# Shaping an antibody against the RNA-binding protein YcfA

Target sequence: MPKLPVVSGAEVVRALERLGFVIVRQRGSHLVMRRGSAGCVVPNHRELKVGTLVGVLKQAGVSIEAFLEALHA

Starting antibody Fv: VH: QVQLQQSGAELVRAGSSVKMSCKASGYTSTDYTMNWVKQRPGQGLEWIGYIWPEDGETSYNEKFKGKTTLTVDRSSSTAYMQLRSLTSEDAAVYFCARRDPLGELGDDPYEDSWGQGTTLTVSS VL: DIQMTQTTSSLSASLGDRVTISCRASQDIRNYLNWYQQKPDGTVKLLIYYANNLQSGVPSRFSGSGSGTDYSLTISNLEHEDIATYFCQQDYGTHMTFGGGTKLEIK

A model of the two together, with the target as the first chain:
């Protein structure tokens, strides 16, 4: 089971954009992202709690492996 | 299914403060905003602000800055609104409402839950 | 903030009628427009989200339409249970705002 890295909201957004998500709205420091019917809410913090990152990926329907690949591309 | 249970009616003296609560029941994630809405008798709905339970971030309608404070206790799934320096203009019904920010975009099931309202009366 | 205007504050109609309630935004809100029903007992319920999607459990005689700045709620085959005040609400901007409401009465 791959370990989740410590990442910023900006890094999560960038990885999700590489996976075809687009930012569609901003609510304060939270960004709403969509890819077709898939979506998620990313807190744009300098460091995301691990539980928050897990929740974002689950919302988005993105596997840990796909996220890590997009993060390091 | 999320249900929102608000605290009971309040009668409070002008100049005082009041703190009312909104408890979520059912299983929820931290992915929702908790919103607060004011309705004076015979009048429309007025948005006060929201709080993100996940991190406590708030945003307020400018009219209510300085008047209100929104907080959350994540361990009890309870959101709070405090109103300070009460006047007769604060007498109203106050609603909490959970909003799913993803539901705004159409194809997903949209979940929107409103509490039953808390009536605030202000005495001189 | 985005202003929402419902120019008709009250509306009277007969059972079985079809009514249309209008709502105008002060700027393009890209279909981020909801319709709420408030019953006389104060209960608030979402009817329509994202301009034209019917909320689960809402009768199909309710429908939403419009785009840009102009939106409408249509209620067909009016029933006694439709006695309520109807609010539009935008969720496009940073802060949500409501229209002033349209009170529907049945003759």
């Amino acid at each position: 089971m791959p370990k989740l890295p410590v990442v910023s909201g900006a890094e999560v957004v960038r990885a999700l954009e590489r996976l075809g998500f687009v930012i569609v709205r901003q609510r304060g420091s939270h960004l709403v992202m969509r890819r077709g019917s898939a979506g998620c809410v990313v807190p744009n913090h300098r460091e995301l709690k691990v539980g928050t990152l897990v929740g974002v990926l689950k919302q988005a329907g993105v596997s840990i492996e796909a996220f890590l690949e997009a993060l390091h591309a | 299914q999320v249900q929102l249970q608000q605290s009971g009616a309040e009668l409070v003296r002008a100049g005082s403060s009041v703190k009312m609560s909104c408890k979520a029941s059912g299983y929820t994630s931290t992915d929702y905003t908790m919103n607060w809405v004011k309705q004076r008798p015979g009048q429309g709905l007025e948005w006060i602000g929201y709080i993100w339970p996940e991190d406590g971030e708030t945003s307020y309608n400018e009219k209510f800055k300085g008047k209100t404070t929104l907080t959350v206790d994540r361990s009890s799934s309870t959101a709070y609104m405090q109103l300070r320096s009460l006047t007769s203009e604060d007498a109203a019904v106050y609603f909490c409402a959970r909003r799913d920010p993803l539901g705004e975009l159409g194809d997903d099931p949209y979940e929107d839950s409103w509490g039953q309202g808390t009536t605030l009366t202000v005495s001189s | 903030d985005i202003q929402m205007t419902q120019t008709t504050s009250s509306l009277s109609a007969s059972l079985g009628d079809r009514v249309t309630i209008s709502c105008r935004a002060s700027q393009d809100i890209r279909n981020y427009l909801n319709w709420y029903q408030q019953k006389p007992d104060g209960t608030v319920k979402l009817l329509i989200y994202y301009a034209n999607n019917l909320q689960s459990g809402v009768p199909s005689r309710f429908s939403g339409s419009g785009s840009g700045t102009d939106y409408s709620l249509t209620i067909s085959n009016l029933e006694h249970e439709d006695i309520a005040t109807y609010f539009c609400q935008q969720d496009y901007g940073t802060h949500m705002t409501f229209g002033g409401g349209t009170k529907l009465e049945i003759k």

The target is YcfA, a predicted bacterial RNA-binding protein of the HicA-like family. The site spans strands bearing Arg25, Arg27, His30 and Val41, adjoining loops, and a helix bearing Val56 and Gln59.

HC and LC mark the antibody's heavy and light chains, each numbered sequentially. All structures and binding effects here are computed, so treat them as plausible guesses rather than measurements.

## The heavy-chain loops

Problem: What happens with HC Asp31→Tyr in CDR-H1 and HC Pro101→Tyr in CDR-H3?

Solution: Predicted affinity decreases, and the starting design remains the running best. Asp31 hydrogen-bonds to target Gln59, while Pro101 grazes target Arg27, Val32 and Val41. The variant cannot be placed confidently, so crowding by either ring is only a guess.

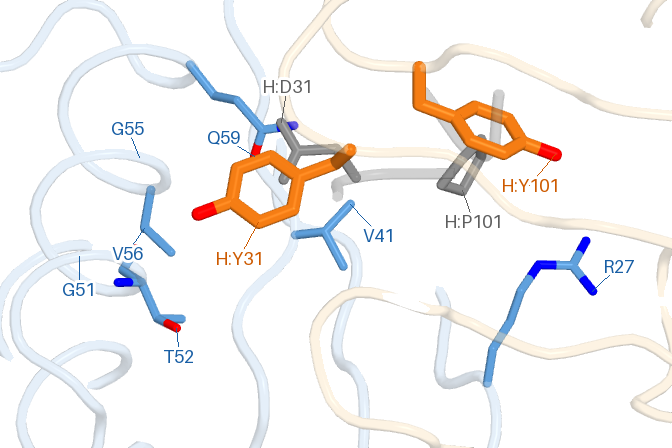
HC Asp31→Tyr and Pro101→Tyr are overlaid on the earlier pose near target Arg27, Val41 and Gln59, with old side chains gray, new ones orange and target residues blue. Each close-up shows one of several predicted models, with close polar atoms joined by dashes; some don't hold up in repeat predictions, and the text doesn't count them.

Problem: How does HC Arg99→Val, at the base of CDR-H3, fare?

Solution: It is expected to enhance affinity and is carried forward. Neither side chain steadily touches the target, but target Arg27 changes partners. It loses a salt bridge to HC Glu104, and gains packing with HC Tyr50 and Trp52 and a hydrogen bond to the LC Gly93 backbone. Removing a bulky positive residue may help it settle there.

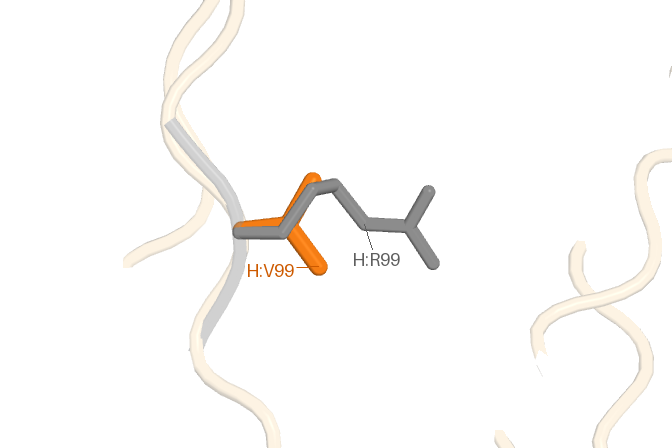
HC Arg99→Val has no target residue near enough to show.

## Around target Arg27 and His30

Problem: What follows from LC Asp91→Arg, Tyr92→Trp and Gly93→Arg in CDR-L3?

Solution: The trio is predicted to diminish binding and is dropped. Asp91 forms salt bridges with target Arg25 and Arg27, which Tyr92 only brushes. The variant has no reliable pose. Charge repulsion is plausible, though no replacement is isolated.

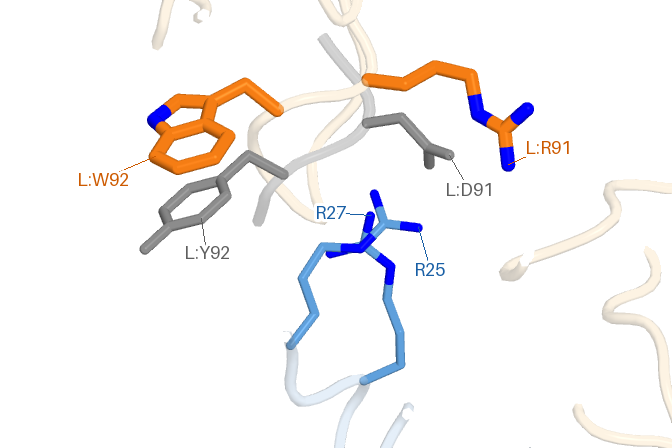
LC Asp91→Arg and Tyr92→Trp appear with target Arg25 and Arg27.

Problem: And LC Gly93→Asp alone?

Solution: Predicted affinity hardly moves, so glycine stays. The backbone hydrogen bond to target Arg27 gives way to a glancing contact. A nearby negative charge does not guarantee a salt bridge.

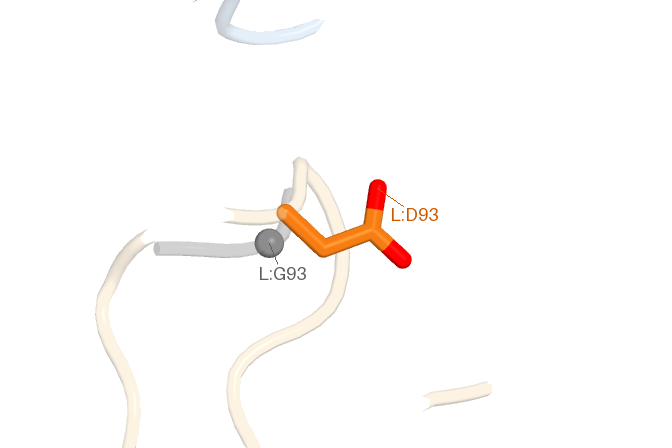
LC Gly93→Asp is shown, with no target residue in range.

Problem: What about HC Glu54→Asp in CDR-H2 with LC Gly93→Asn?

Solution: The modelled interface deteriorates, and neither is kept. The shorter Asp54 still hydrogen-bonds to target His30, but HC Glu57 stops packing against that ring. Asn93 loses the backbone bond to target Arg27, yet the previous round tolerates that loss, so it is an incomplete explanation.

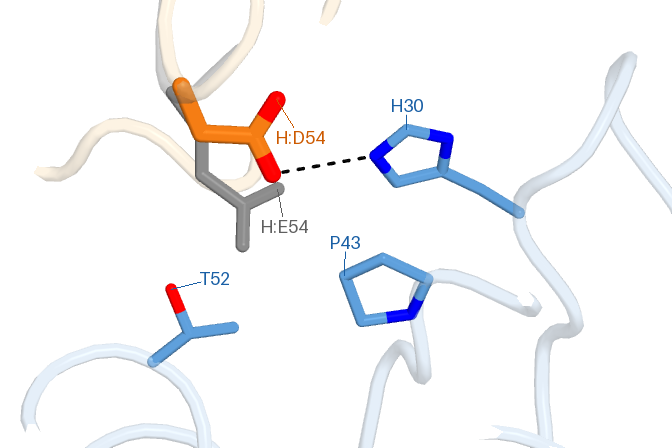
HC Glu54→Asp appears beside target His30, Pro43 and Thr52.

Problem: What do HC Trp52→Phe, HC Leu105→Val and LC Tyr92→Arg do together?

Solution: They are predicted to destabilize the complex severely and are discarded. In the running best, Trp52 lies against target Arg27, His30 and Val41, and Leu105 against target Arg34 and Ser37. No trustworthy pose emerges for the variant. Smaller side chains may leave gaps, and Arg92 may repel the target's arginines.

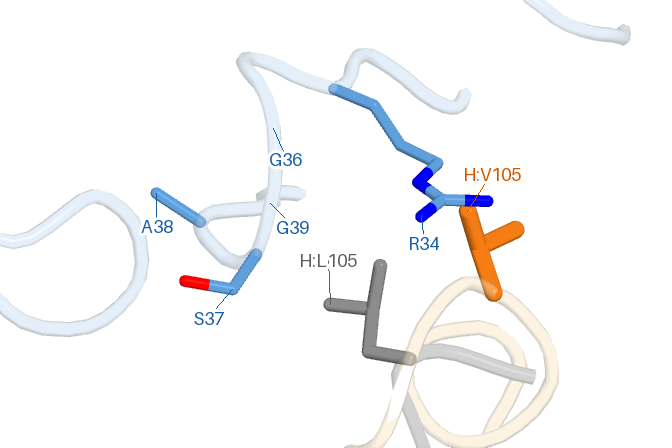
HC Leu105→Val is overlaid on the earlier pose near target Arg34, Ser37 and Ala38.

Problem: How does CDR-L3 take LC Thr94→Asp and Met96→Leu?

Solution: Predicted affinity increases, and both join the running best. Asp94 keeps threonine's hydrogen bond to the backbone of target Gly28 but gives up packing on target Arg27. HC Thr33 now packs on that arginine, and Leu96 brushes it, where methionine had no steady contact. Added negative charge may suit this basic patch, but the credit cannot be divided.

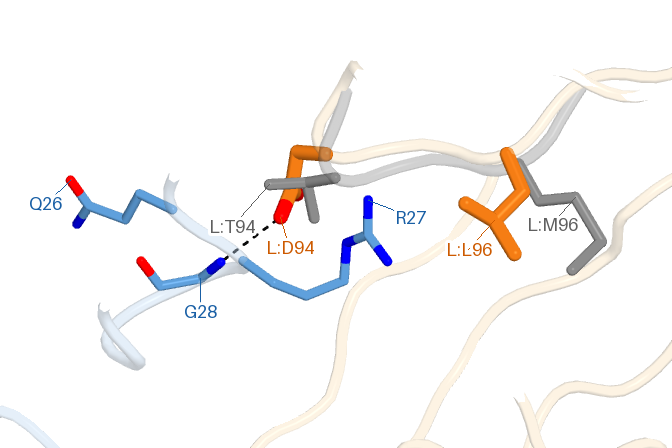
LC Thr94→Asp and Met96→Leu appear with target Gln26, Arg27 and Gly28.

Problem: What comes of HC Thr33→Met in CDR-H1 with LC Gly93→Lys?

Solution: The pair is expected to reduce affinity sharply and is set aside. Lys93 keeps the backbone bond to target Arg27, but Met33 scarcely touches that residue. HC Tyr50 also loses its packing there, and HC Trp52 loses hydrogen bonds to target Arg27 and His30. Either methionine's length or lysine's charge could disturb this pocket.

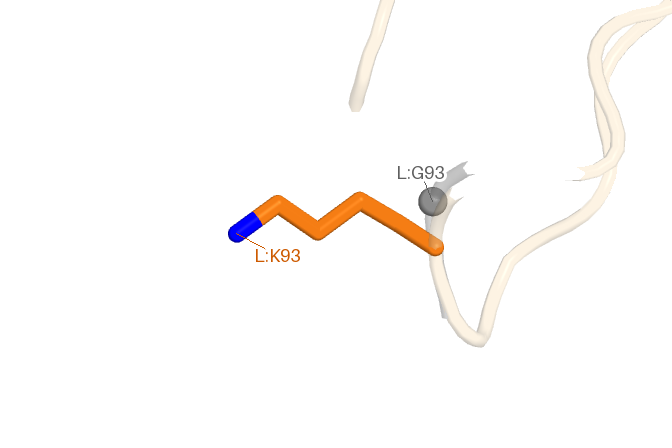
LC Gly93→Lys is drawn without target residues, as none lies close enough.

## The flanks of the site

Problem: Does LC Tyr32→Phe in CDR-L1 matter?

Solution: Predicted binding is essentially unchanged, and tyrosine stays in the running best. Both rings pack against target Arg25, suggesting that the hydroxyl is dispensable.

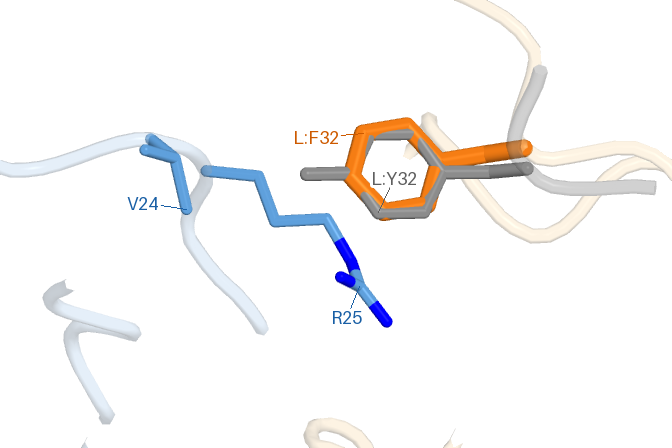
LC Tyr32→Phe appears beside target Val24 and Arg25.

Problem: What is the effect of HC Glu57→Arg in CDR-H2 with LC Asp91→Asn?

Solution: Predicted affinity decreases steeply, and both are rejected. Glu57 hydrogen-bonds to target Ser29 and His30, while Asp91 pairs with target Arg25 and Arg27. The variant's placement is uncertain, but reversing one negative charge and erasing another probably suits this basic surface poorly.

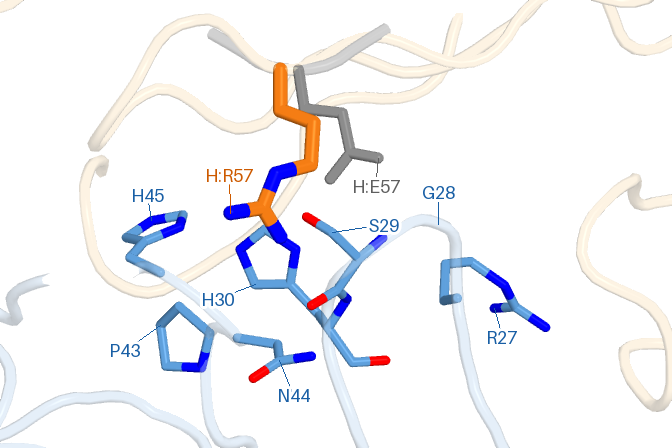
HC Glu57→Arg is overlaid on the earlier pose near target Ser29, His30 and His45.

Problem: How do HC Asp31→Leu, HC Glu104→Phe and LC Tyr32→Phe fare together?

Solution: They are predicted to boost binding, and all three are carried forward. Asp31 packs only on target Gln59, whereas Leu31 also reaches target Val41, Pro43, Gly55 and Val56, a largely nonpolar patch. Phe104 gives up a salt bridge to target Arg25 but still packs on target Arg34. Phe32, still against target Arg25, makes little difference alone, so the gain probably comes from one or both HC replacements.

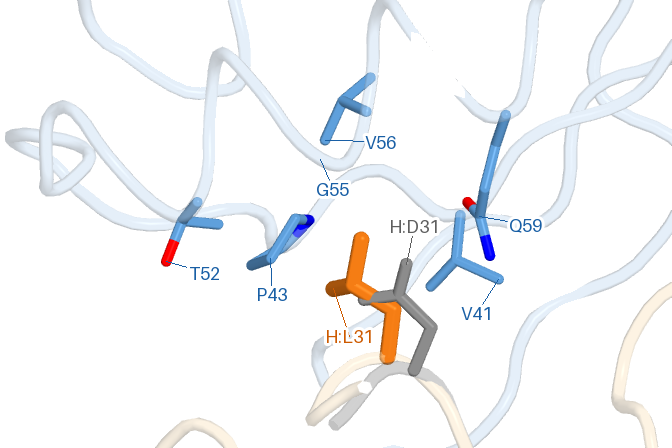
HC Asp31→Leu appears with target Val41, Pro43, Val56 and Gln59.

Problem: What does LC Tyr92→Trp do by itself?

Solution: The modelled interface improves, and tryptophan enters the running best. Like tyrosine, it only skims target Val24, Arg25 and Arg27, so its own contacts do not explain the gain. Elsewhere, HC Leu102 and Leu105 regain packing on target Gln59 and Arg34, respectively. This replacement also belongs to the earlier discarded CDR-L3 trio, a reminder that a group's outcome does not describe each member.

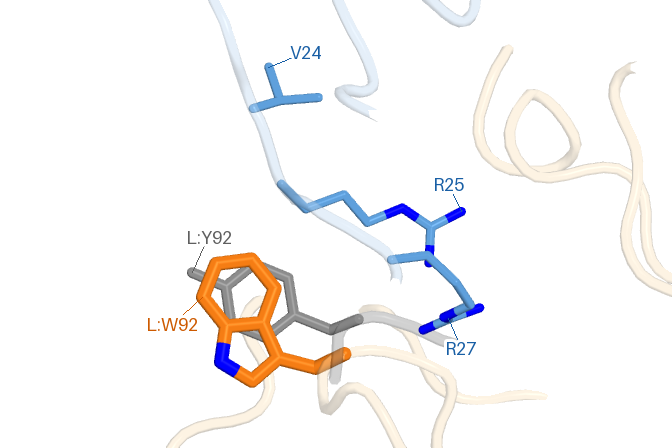
LC Tyr92→Trp is shown with target Val24, Arg25 and Arg27.

## Packing across the target's strands

Problem: What results from HC Ser29→Phe, HC Leu102→Phe and LC Leu96→Arg?

Solution: A large drop in affinity is predicted, so none is retained. Phe102 keeps leucine's packing on target Gly39, Cys40, Val41 and Gln59, and adds a backbone bond to target Arg34. However, Phe29 loses serine's faint touch on target Gln59, HC Leu31 loses much of its nonpolar patch, and Arg96 puts positive charge beside target Arg27. Lost packing and repulsion may both contribute.

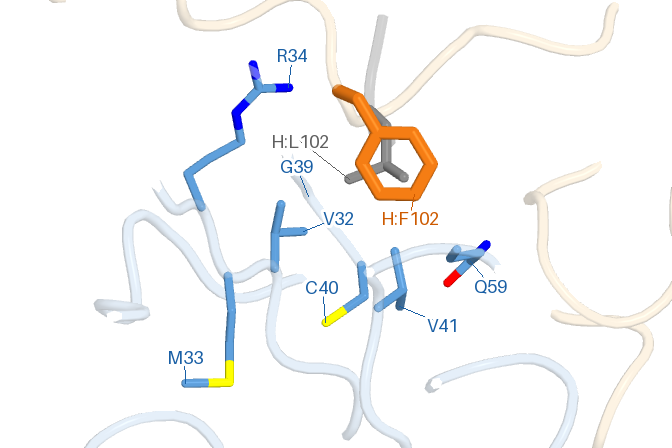
HC Leu102→Phe appears with target Arg34, Gly39, Cys40, Val41 and Gln59.

Problem: Where does HC Thr33→Ile lead?

Solution: It is expected to reduce affinity, and threonine stays. Both residues pack on target Arg27, so the contacts leave the result unexplained. Together with the methionine round, it hints that a small polar residue fits better here.

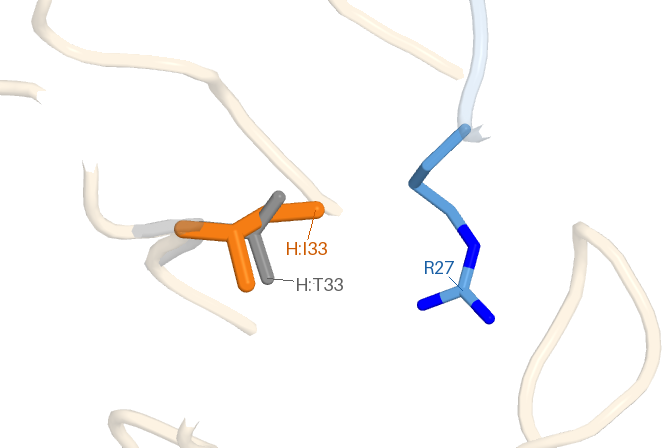
HC Thr33→Ile is shown beside target Arg27.

Problem: What happens with HC Trp52→Gly, Asp55→Ser and Phe104→Asp?

Solution: They are predicted to destabilize the complex greatly, leaving the running best unchanged. Trp52 packs on and hydrogen-bonds to target Arg27 and His30, Asp55 bonds to target His45, and Phe104 covers target Val24, Val32 and Arg34. The variant yields no dependable pose. Losing two aromatic rings is a likely cause, though none of the three is tested alone.

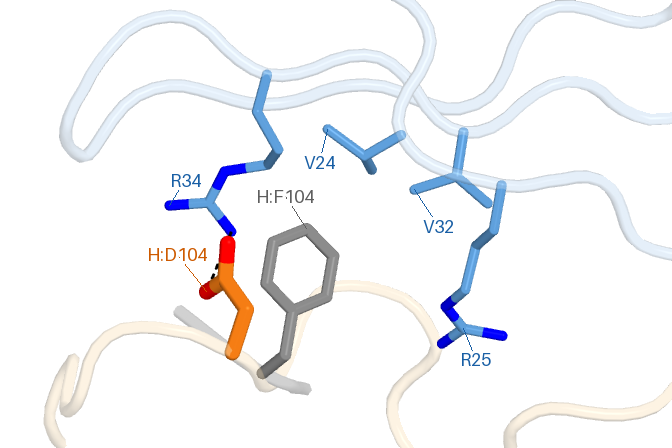
HC Phe104→Asp appears with target Val24, Arg25, Val32 and Arg34.

## What the target wants

The best design overall carries HC Asp31→Leu, Arg99→Val and Glu104→Phe, plus LC Tyr32→Phe, Tyr92→Trp, Thr94→Asp and Met96→Leu. Its modelled interface is confident, and its predicted binding is far better than the start's.

Final antibody Fv: VH: QVQLQQSGAELVRAGSSVKMSCKASGYTSTLYTMNWVKQRPGQGLEWIGYIWPEDGETSYNEKFKGKTTLTVDRSSSTAYMQLRSLTSEDAAVYFCARVDPLGFLGDDPYEDSWGQGTTLTVSS VL: DIQMTQTTSSLSASLGDRVTISCRASQDIRNFLNWYQQKPDGTVKLLIYYANNLQSGVPSRFSGSGSGTDYSLTISNLEHEDIATYFCQQDWGDHLTFGGGTKLEIK

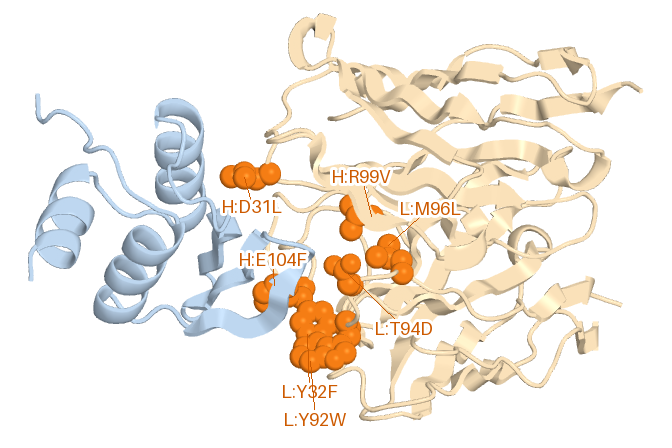
The final complex shows the target in pale blue, the antibody in pale orange and the changed side chains as orange spheres.

The predictions favor surrounding target Arg27 with aromatic HC Tyr50 and Trp52, small HC Thr33, and acidic LC Asp91, which also pairs with target Arg25. An aromatic ring at LC 32 packs on target Arg25, and tryptophan is preferred at LC 92. Acidic HC Glu54, Asp55 and Glu57 supply hydrogen bonds around target Ser29, His30 and His45.

Nonpolar side chains suit the rest: HC Leu31 and Leu102 around target Val41 and Gln59, and HC Phe104 and Leu105 around target Arg34.

The predictions argue against positive charge near target Arg27, enlarging HC Thr33, shrinking HC Trp52 and removing the charge of LC Asp91. Much of that evidence comes from combined replacements, so it is firmer as a pattern than for any single position.